# Design review: a minibinder for the Heliobacteriaceae protease Prp

The starting design is a helical minibinder of 94 residues that lays its first two helices against a mostly helical surface of the ribosomal processing cysteine protease Prp from Heliobacteriaceae. All structures and binding effects described here come from computation, not measurement.

Target sequence: MVKVTVYVDERQRILGFQALGHAGAAPRGQDVVCAGVSALTLSAVNGLEHFLGAEATEVSAPKPGNLSCLLRDPLAPEAAQTAQIILETMVLGLQQIAEVYPPFLHVEKRRCVPC

Starting design: SSSNEQIAALAIIFNAVVKGFLYANGGKSPDPELLEKFLKNLKKTFKSAFGDALDEVFERMEDFLKKAKDMSPEEVLKEIDELAKELLEEAKKS

A model of the two together, with the target as the first chain:
């Protein structure tokens, strides 16, 4: 099972995320979920870096199938809004994948104060 | 996984990312270089996992991005939804 944890604040704004289990040789029925989660999460990281610059995020990928991304504080209001659009669209895509492939992806929101 | 499952995942991903970048760009068409980088990475990920079976789908996505340069943002949103619907319906037919 691939797991994505989305870290949110008290106002439900996304602070970051961690994706686990989305890389390497995947069992049958999980392989497409691994590819999809990899594509969505990396695209979100690349989008955040493109629009906000690399200094706006802290990205860690210590091993294949373990990616985390945290927004750095503080962000200007426009940058914060842009970050939320990118991250919320990533979450919507992940939720759609989880609906199509239910046993293979779990997406959850977790309040994190502090992350 | 089947090629139909792979097509369904590609439809979801392409639709979500193009829209996300469009909305992140203030509702204006995204920088073509950003979209090209995204598609290149998407192709690399799926070809590494599944080989070349999806090349026709990637050609359709490439053609979409070329045409999108001449579309309004509203047309991009409409046409990306239509492409996703077509791919998802194709994924169901077998």
């Amino acid at each position: 099972m691939v797991k994505v944890t989305v870290y949110v604040d008290e106002r439900q704004r996304i602070l970051g995320f961690q994706a686990l289990g989305h890389a390497g040789a995947a069992p049958r029925g999980q392989d497409v979920v691994c590819a999809g989660v990899s594509a969505l999460t990396l695209s979100a990281v690349n989008g955040l870096e493109h629009f906000l610059g690399a200094e706006a995020t802290e990205v860690s990928a210590p091993k294949p199938g373990n990616l985390s991304c945290l927004l750095r504080d503080p962000l200007a209001p426009e940058a914060a809004q842009t970050a939320q659009i990118i991250l919320e669209t990533m979450v919507l895509g992940l939720q759609q994948i989880a609906e199509v492939y239910p046993p293979f992806l779990h997406v959850e929101k977790r309040r994190c104060v502090p992350c | 996984s089947s090629s139909n499952e792979q097509i369904a995942a590609l439809a979801i991903i392409f639709n979500a990312v193009v829209k996300g970048f469009l909305y992140a760009n203030g509702g204006k068409s995204p920088d073509p270089e950003l979209l090209e980088k995204f598609l290149k990475n998407l192709k690399k990920t799926f070809k590494s996992a599944f080989g070349d079976a999806l090349d026709e789908v990637f050609e359709r996505m490439e053609d979409f991005l070329k045409k999108a340069k001449d579309m309004s943002p509203e047309e991009v949103l409409k046409e990306i939804d239509e492409l996703a619907k077509e791919l998802l319906e194709e994924a169901k037919k077998s």

The binder's helix 1 runs from target Val32 and Tyr101, past Gly36, Leu40 and Ser43, to Phe51 and Ile86. Helix 2 lies alongside, reaching from target His50 back to Ala35, while binder Ser1 hydrogen-bonds to target Asp31. Every mutation is made in the binder, and each mutant is compared with the baseline, the best design so far.

## 1. Glu5Met

Glu5, in helix 1, rests against target Tyr101 and makes a backbone hydrogen bond with it. Of the two, the baseline and the Glu5Met mutant, the better predicted binder is the baseline. The mutant has no reliable docked position. Methionine keeps the length but loses the charge, suggesting that the carboxylate matters.

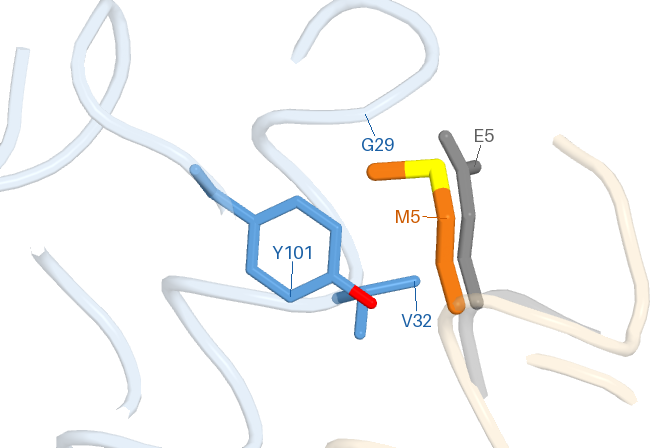
Glu5Met beside target Gly29, Val32 and Tyr101, with the old side chain gray, the new one orange and the target's residues blue. Dashes in these pictures mark polar contacts in a single prediction; some don't hold up in repeat predictions, and the text doesn't count them.

## 2. Ile12Phe and Ile13Lys

In helix 1, Ile12 touches target Gly93, Gln96 and Ile97, and Ile13 covers Gly36, Ala39 and Leu40. In this mutant, the binder's predicted hold is much weaker, and its placement is uncertain. Burying lysine on a nonpolar patch is probably costly, although the bulky phenylalanine could also be responsible.

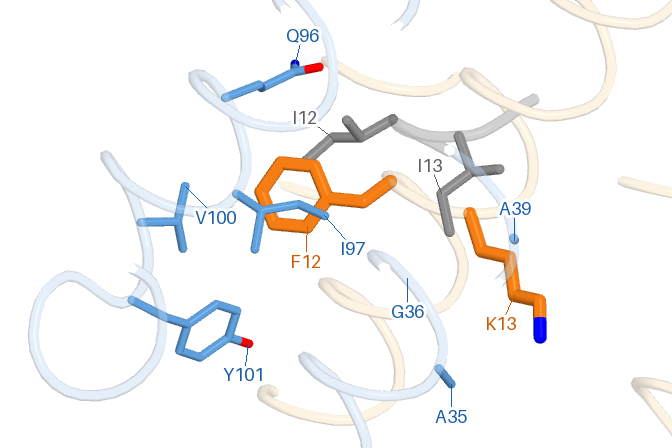
Ile12Phe and Ile13Lys with target Gly36, Ala39, Gln96 and Ile97.

## 3. Phe50Tyr

Phe50, in helix 2, lies against target Asp31, Val32 and Ala35. Carrying Phe50Tyr, the binder forms a predicted interaction far weaker than the baseline's. No dependable complex emerges. The site may be poorly suited to a polar group on the ring.

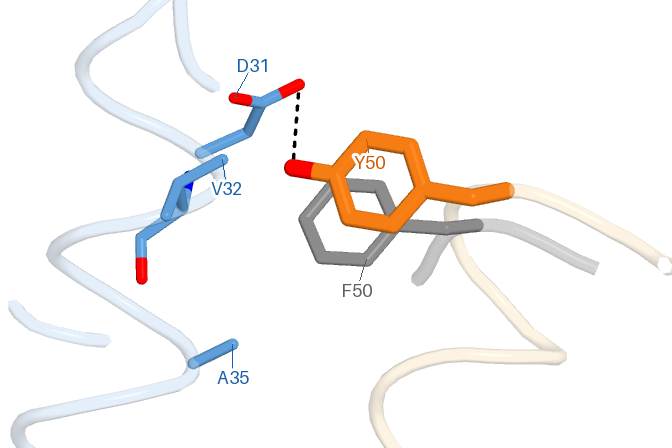
Phe50Tyr with target Asp31, Val32 and Ala35.

## 4. Ala16Met and Phe46Tyr

Ala16, in helix 1, only grazes target Leu40, Thr89 and Gly93, while Phe46, in helix 2, sits on Ala35. Of the two designs, the baseline is predicted to bind far better. The mutant cannot be placed with confidence, and the effect of the longer methionine cannot be separated from that of tyrosine's hydroxyl.

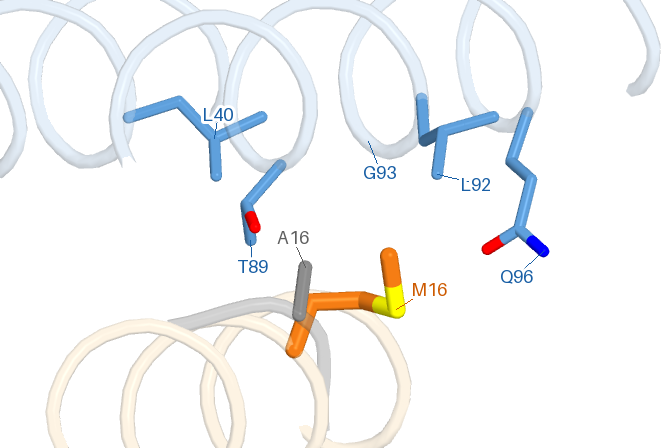
Ala16Met with target Leu40, Thr89, Gly93 and Gln96.

## 5. Glu5Val

Valine replaces the glutamate that meets target Tyr101. In the Glu5Val mutant, the modelled hold is much weaker, with no trustworthy pose. Valine lacks both the charge and the reach of glutamate and is less comfortable in a helix, which may explain why it fares worse than methionine.

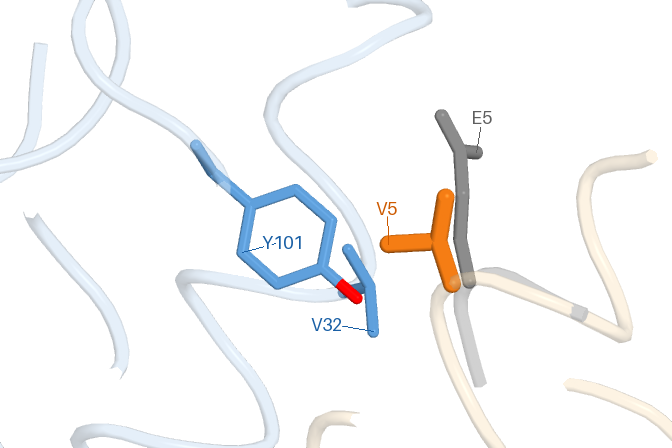
Glu5Val laid onto the baseline's pose, near target Val32 and Tyr101.

## 6. Val17Ile

Val17, midway along helix 1, contacts target Ser43. Carrying Val17Ile, the binder is expected to interact more weakly than the baseline. Its docking is unresolved, but room for an extra methylene may be scarce here.

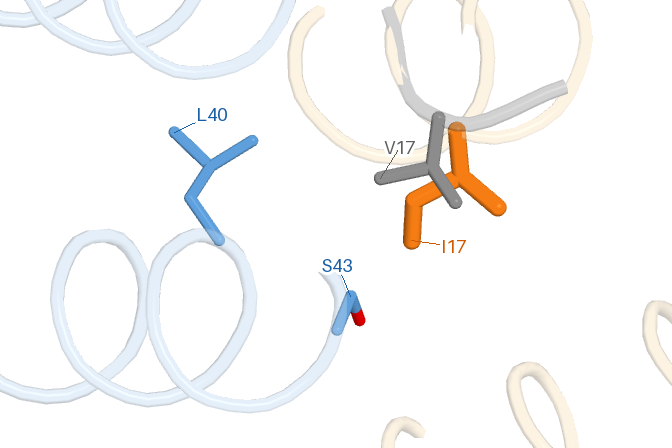
Val17Ile laid onto the baseline's pose, near target Leu40 and Ser43.

## 7. Leu34Ala

Leu34, in helix 2, nestles against target His50 and Phe51. Between the baseline and Leu34Ala, the prediction strongly favors the baseline. The mutant finds no convincing fit, plausibly because alanine cannot reproduce leucine's snug contact with those rings.

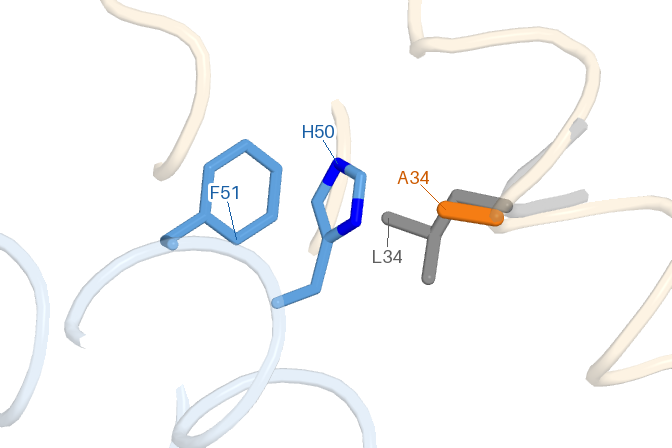
Leu34Ala with target His50 and Phe51.

## 8. Glu5Ile and Ile12Leu

These mutations replace Glu5, beside target Tyr101, and Ile12, over target Gly93, Gln96 and Ile97. The mutant's computed hold is much weaker, and its position is in doubt. Given the earlier results, losing Glu5 could be enough, so little is learned about leucine at position 12.

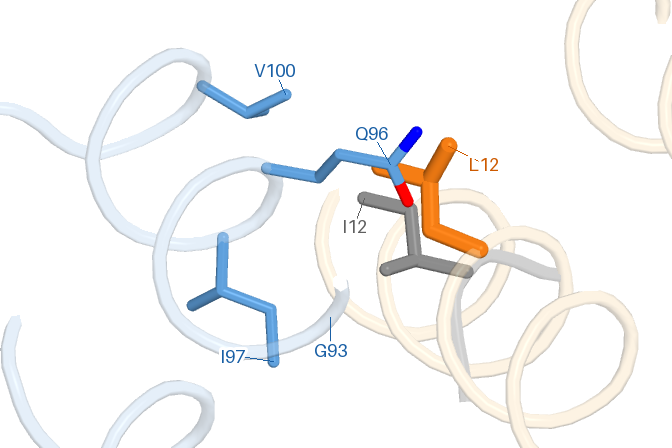
Ile12Leu laid onto the baseline's pose, near target Gly93, Gln96 and Ile97.

## 9. Phe50His

Histidine replaces the phenyl ring that covers target Asp31, Val32 and Ala35. With Phe50His, the predicted interaction falls far below the baseline's. Again there is no reliable complex. Tyrosine is larger than phenylalanine and histidine smaller, so their shared polarity is the likelier problem.

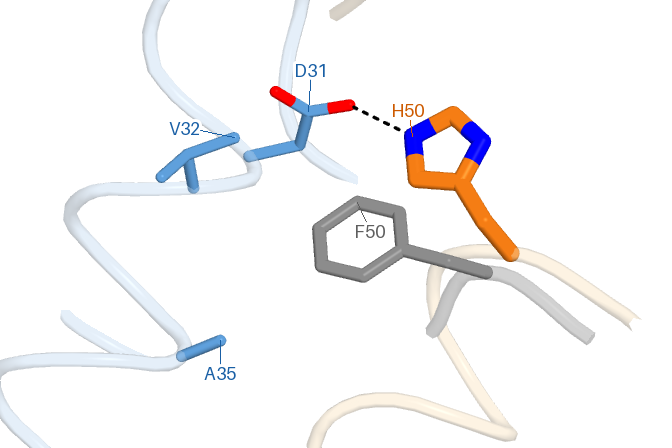
Phe50His with target Asp31, Val32 and Ala35.

## 10. Ala9Ile

Ala9, in helix 1, makes only glancing contact with target Val32 and Tyr101. Of the two designs, the mutant is by far the better predicted binder. Ile9 presses against Val32, Ile97 and Tyr101, apparently filling a hydrophobic hollow that alanine leaves open. The mutant becomes the baseline.

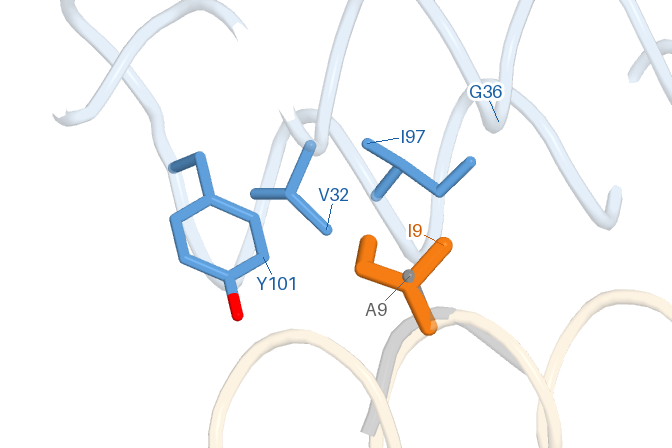
Ala9Ile with target Val32, Gly36, Ile97 and Tyr101.

## 11. Ala16Gln

Ala16 sits just within reach of target Leu40, Thr89 and Gly93. In the Ala16Gln mutant, the predicted hold is stronger. Gln16 extends to Gly93 and Gln96, where a long side chain with a polar tip seems to suit the partly polar surface. Length alone is therefore unlikely to explain mutant 4. Gln16 joins Ile9 in the baseline.

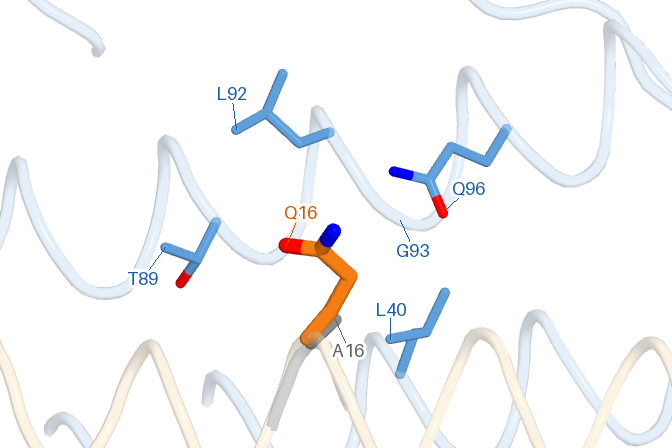
Ala16Gln with target Thr89, Gly93 and Gln96.

## 12. Glu5Gly

This mutation removes the side chain that leans on target Tyr101. Carrying Glu5Gly, the binder forms a much weaker modelled interaction than the baseline. Gly5 merely brushes Val32 and Tyr101, and binder Ser1 loses its hydrogen bonds to target Asp31 and its contact with Val32. Binder Gln16 gains contact with target Thr89, but the N-terminus appears to depend on glutamate, and glycine may also fray the helix.

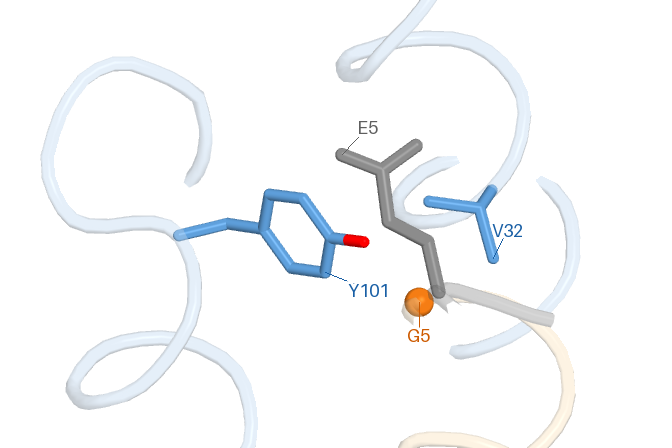
Glu5Gly with target Val32 and Tyr101.

## 13. Leu34Phe and Lys37Arg

In helix 2, Leu34 meets target His50 and Phe51, and Lys37 lightly touches target Asn46. Of the two designs, the baseline is predicted to be far better. Phe34 contacts Asn46, Gly47 and His50 but not Phe51, and Arg37 only skims His50. Binder Phe21 shifts from target Ser43 toward Phe51 and Ile86, binder Val17 also leaves Ser43, and binder Asp31 trades packing with His50 for a hydrogen bond. The larger ring may be disturbing its neighbors, though arginine's part is not isolated.

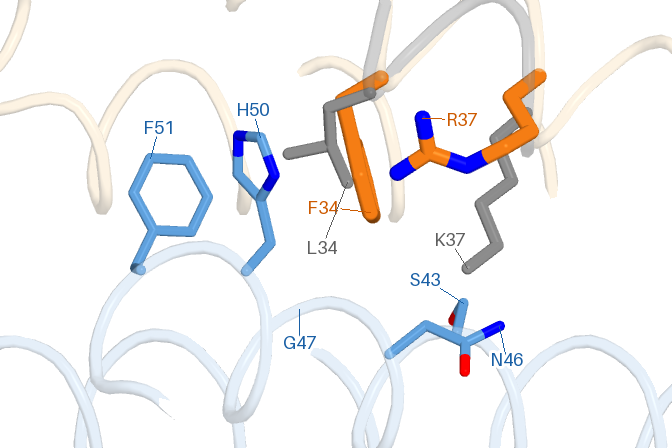
Leu34Phe and Lys37Arg with target Asn46, Gly47, His50 and Phe51.

## 14. Gly20Met and Ala84Lys

Gly20, in helix 1, scarcely reaches target Ile85 and Thr89, and Ala84, in helix 4, has no consistent target contact. In this mutant, the expected hold is stronger. Met20 settles among target Ala44, Ile86, Thr89 and Met90, and Lys84 hydrogen-bonds to Gln96. Binder Gln16 gains hydrogen bonds to Gln96 and the Thr89 backbone, and binder Asp31 gains one to target His50, while binder Phe38 leaves Ser43. Both the filled pocket and the polar bonds could contribute, and both mutations enter the baseline.

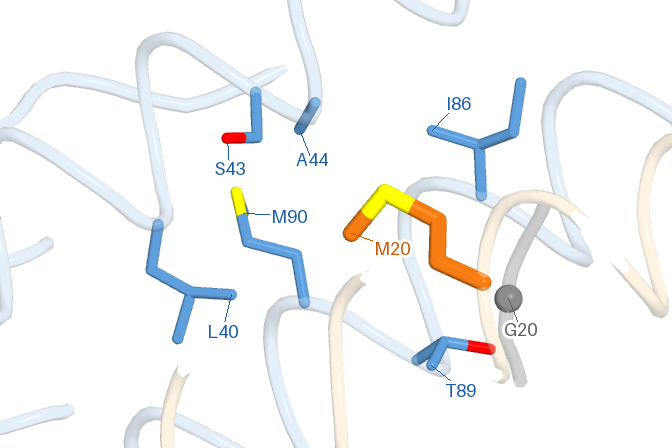
Gly20Met with target Ala44, Ile86, Thr89 and Met90.

## 15. Ser2Leu and Phe21Leu

Ser2, in the N-terminal loop, grazes target Arg28, and Phe21, in helix 1, covers target Ser43 and Gly47. Carrying both mutations, the binder has a weaker predicted interaction than the baseline. Leu2 contacts Arg28 and binder Phe46 reaches target Gly36, but Leu21 only brushes Gly47 and Phe51, and binder Ser1 lets go of target Asp31 and Val32. Either the lost ring or the detached terminus could account for the decline.

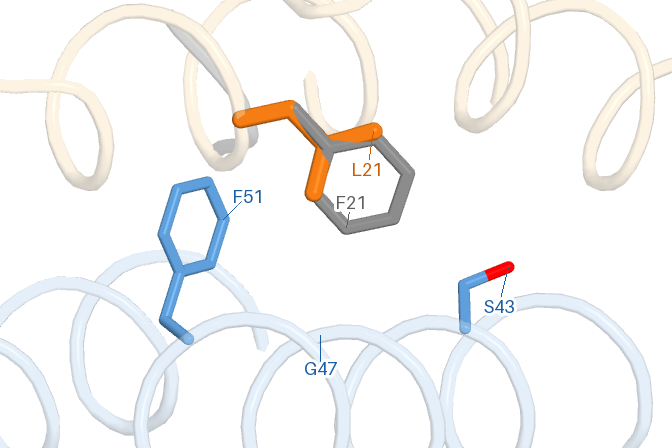
Phe21Leu with target Ser43, Gly47 and Phe51.

## 16. Ser2Tyr

Tyrosine replaces the serine lying just next to target Arg28. Of the two, the baseline and Ser2Tyr, the baseline is the far better predicted binder. Tyr2 lies against target Arg28 and Asp31 and hydrogen-bonds to the latter, yet binder Ser1 again loses its contacts. A bulky neighbor seems to displace Ser1, costing more than it adds.

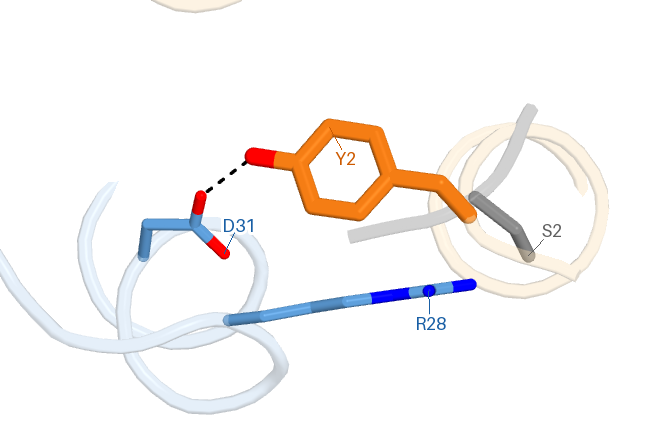
Ser2Tyr with target Arg28 and Asp31.

## 17. Val17Thr

Threonine replaces the valine that rests on target Ser43. In the Val17Thr mutant, the predicted hold is essentially unchanged. Thr17 makes only light contact with Leu40 and Ser43, while binder Met20 picks up Ser43 and binder Ile12 gains target Ile97. Threonine is close to valine in size, so with the isoleucine result this suggests that size matters more than polarity. The baseline keeps Val17.

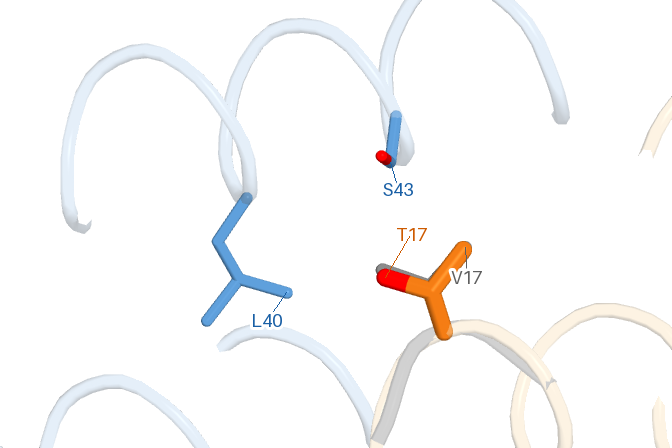
Val17Thr with target Leu40 and Ser43.

## What the target wants

The best design is mutant 14, which carries Ala9Ile, Ala16Gln, Gly20Met and Ala84Lys. It is predicted to bind far better than the starting design, with a confidently modelled interface.

Final design: SSSNEQIAILAIIFNQVVKMFLYANGGKSPDPELLEKFLKNLKKTFKSAFGDALDEVFERMEDFLKKAKDMSPEEVLKEIDELKKELLEEAKKS

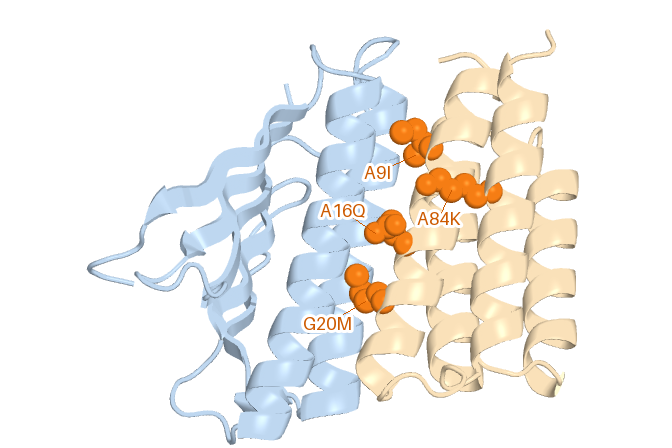
The final complex, with the target pale blue, the binder pale orange and the side chains that differ from the start as orange spheres.

The predictions favor a helix 1 whose hydrophobic side chains fill the target's hollows. Binder Ile9 among target Val32, Ile97 and Tyr101 gives the clearest gain. The best design also seats Met20 by target Ala44, Ile86 and Met90, Ile13 over Gly36 and Leu40, and Phe21 over Ser43 and Gly47, although none of these is tested alone. On helix 2, the favored residues are leucine at position 34, against target His50 and Phe51, and phenylalanine at position 50, against target Val32 and Ala35.

Polar contacts flank this core. Binder Gln16 and Lys84 hydrogen-bond to target Gln96, and binder Ser1 to target Asp31. Binder Glu5 meets target Tyr101 and, in the final model, forms a salt bridge with Arg28, a possible reason why every mutant lacking it fares worse.

The predictions argue against replacing Glu5 with a nonpolar residue, adding bulk at position 2, exceeding valine's size at 17, shrinking Leu34 or putting a polar ring at 50. New contacts appear to help only when the existing anchors stay in place.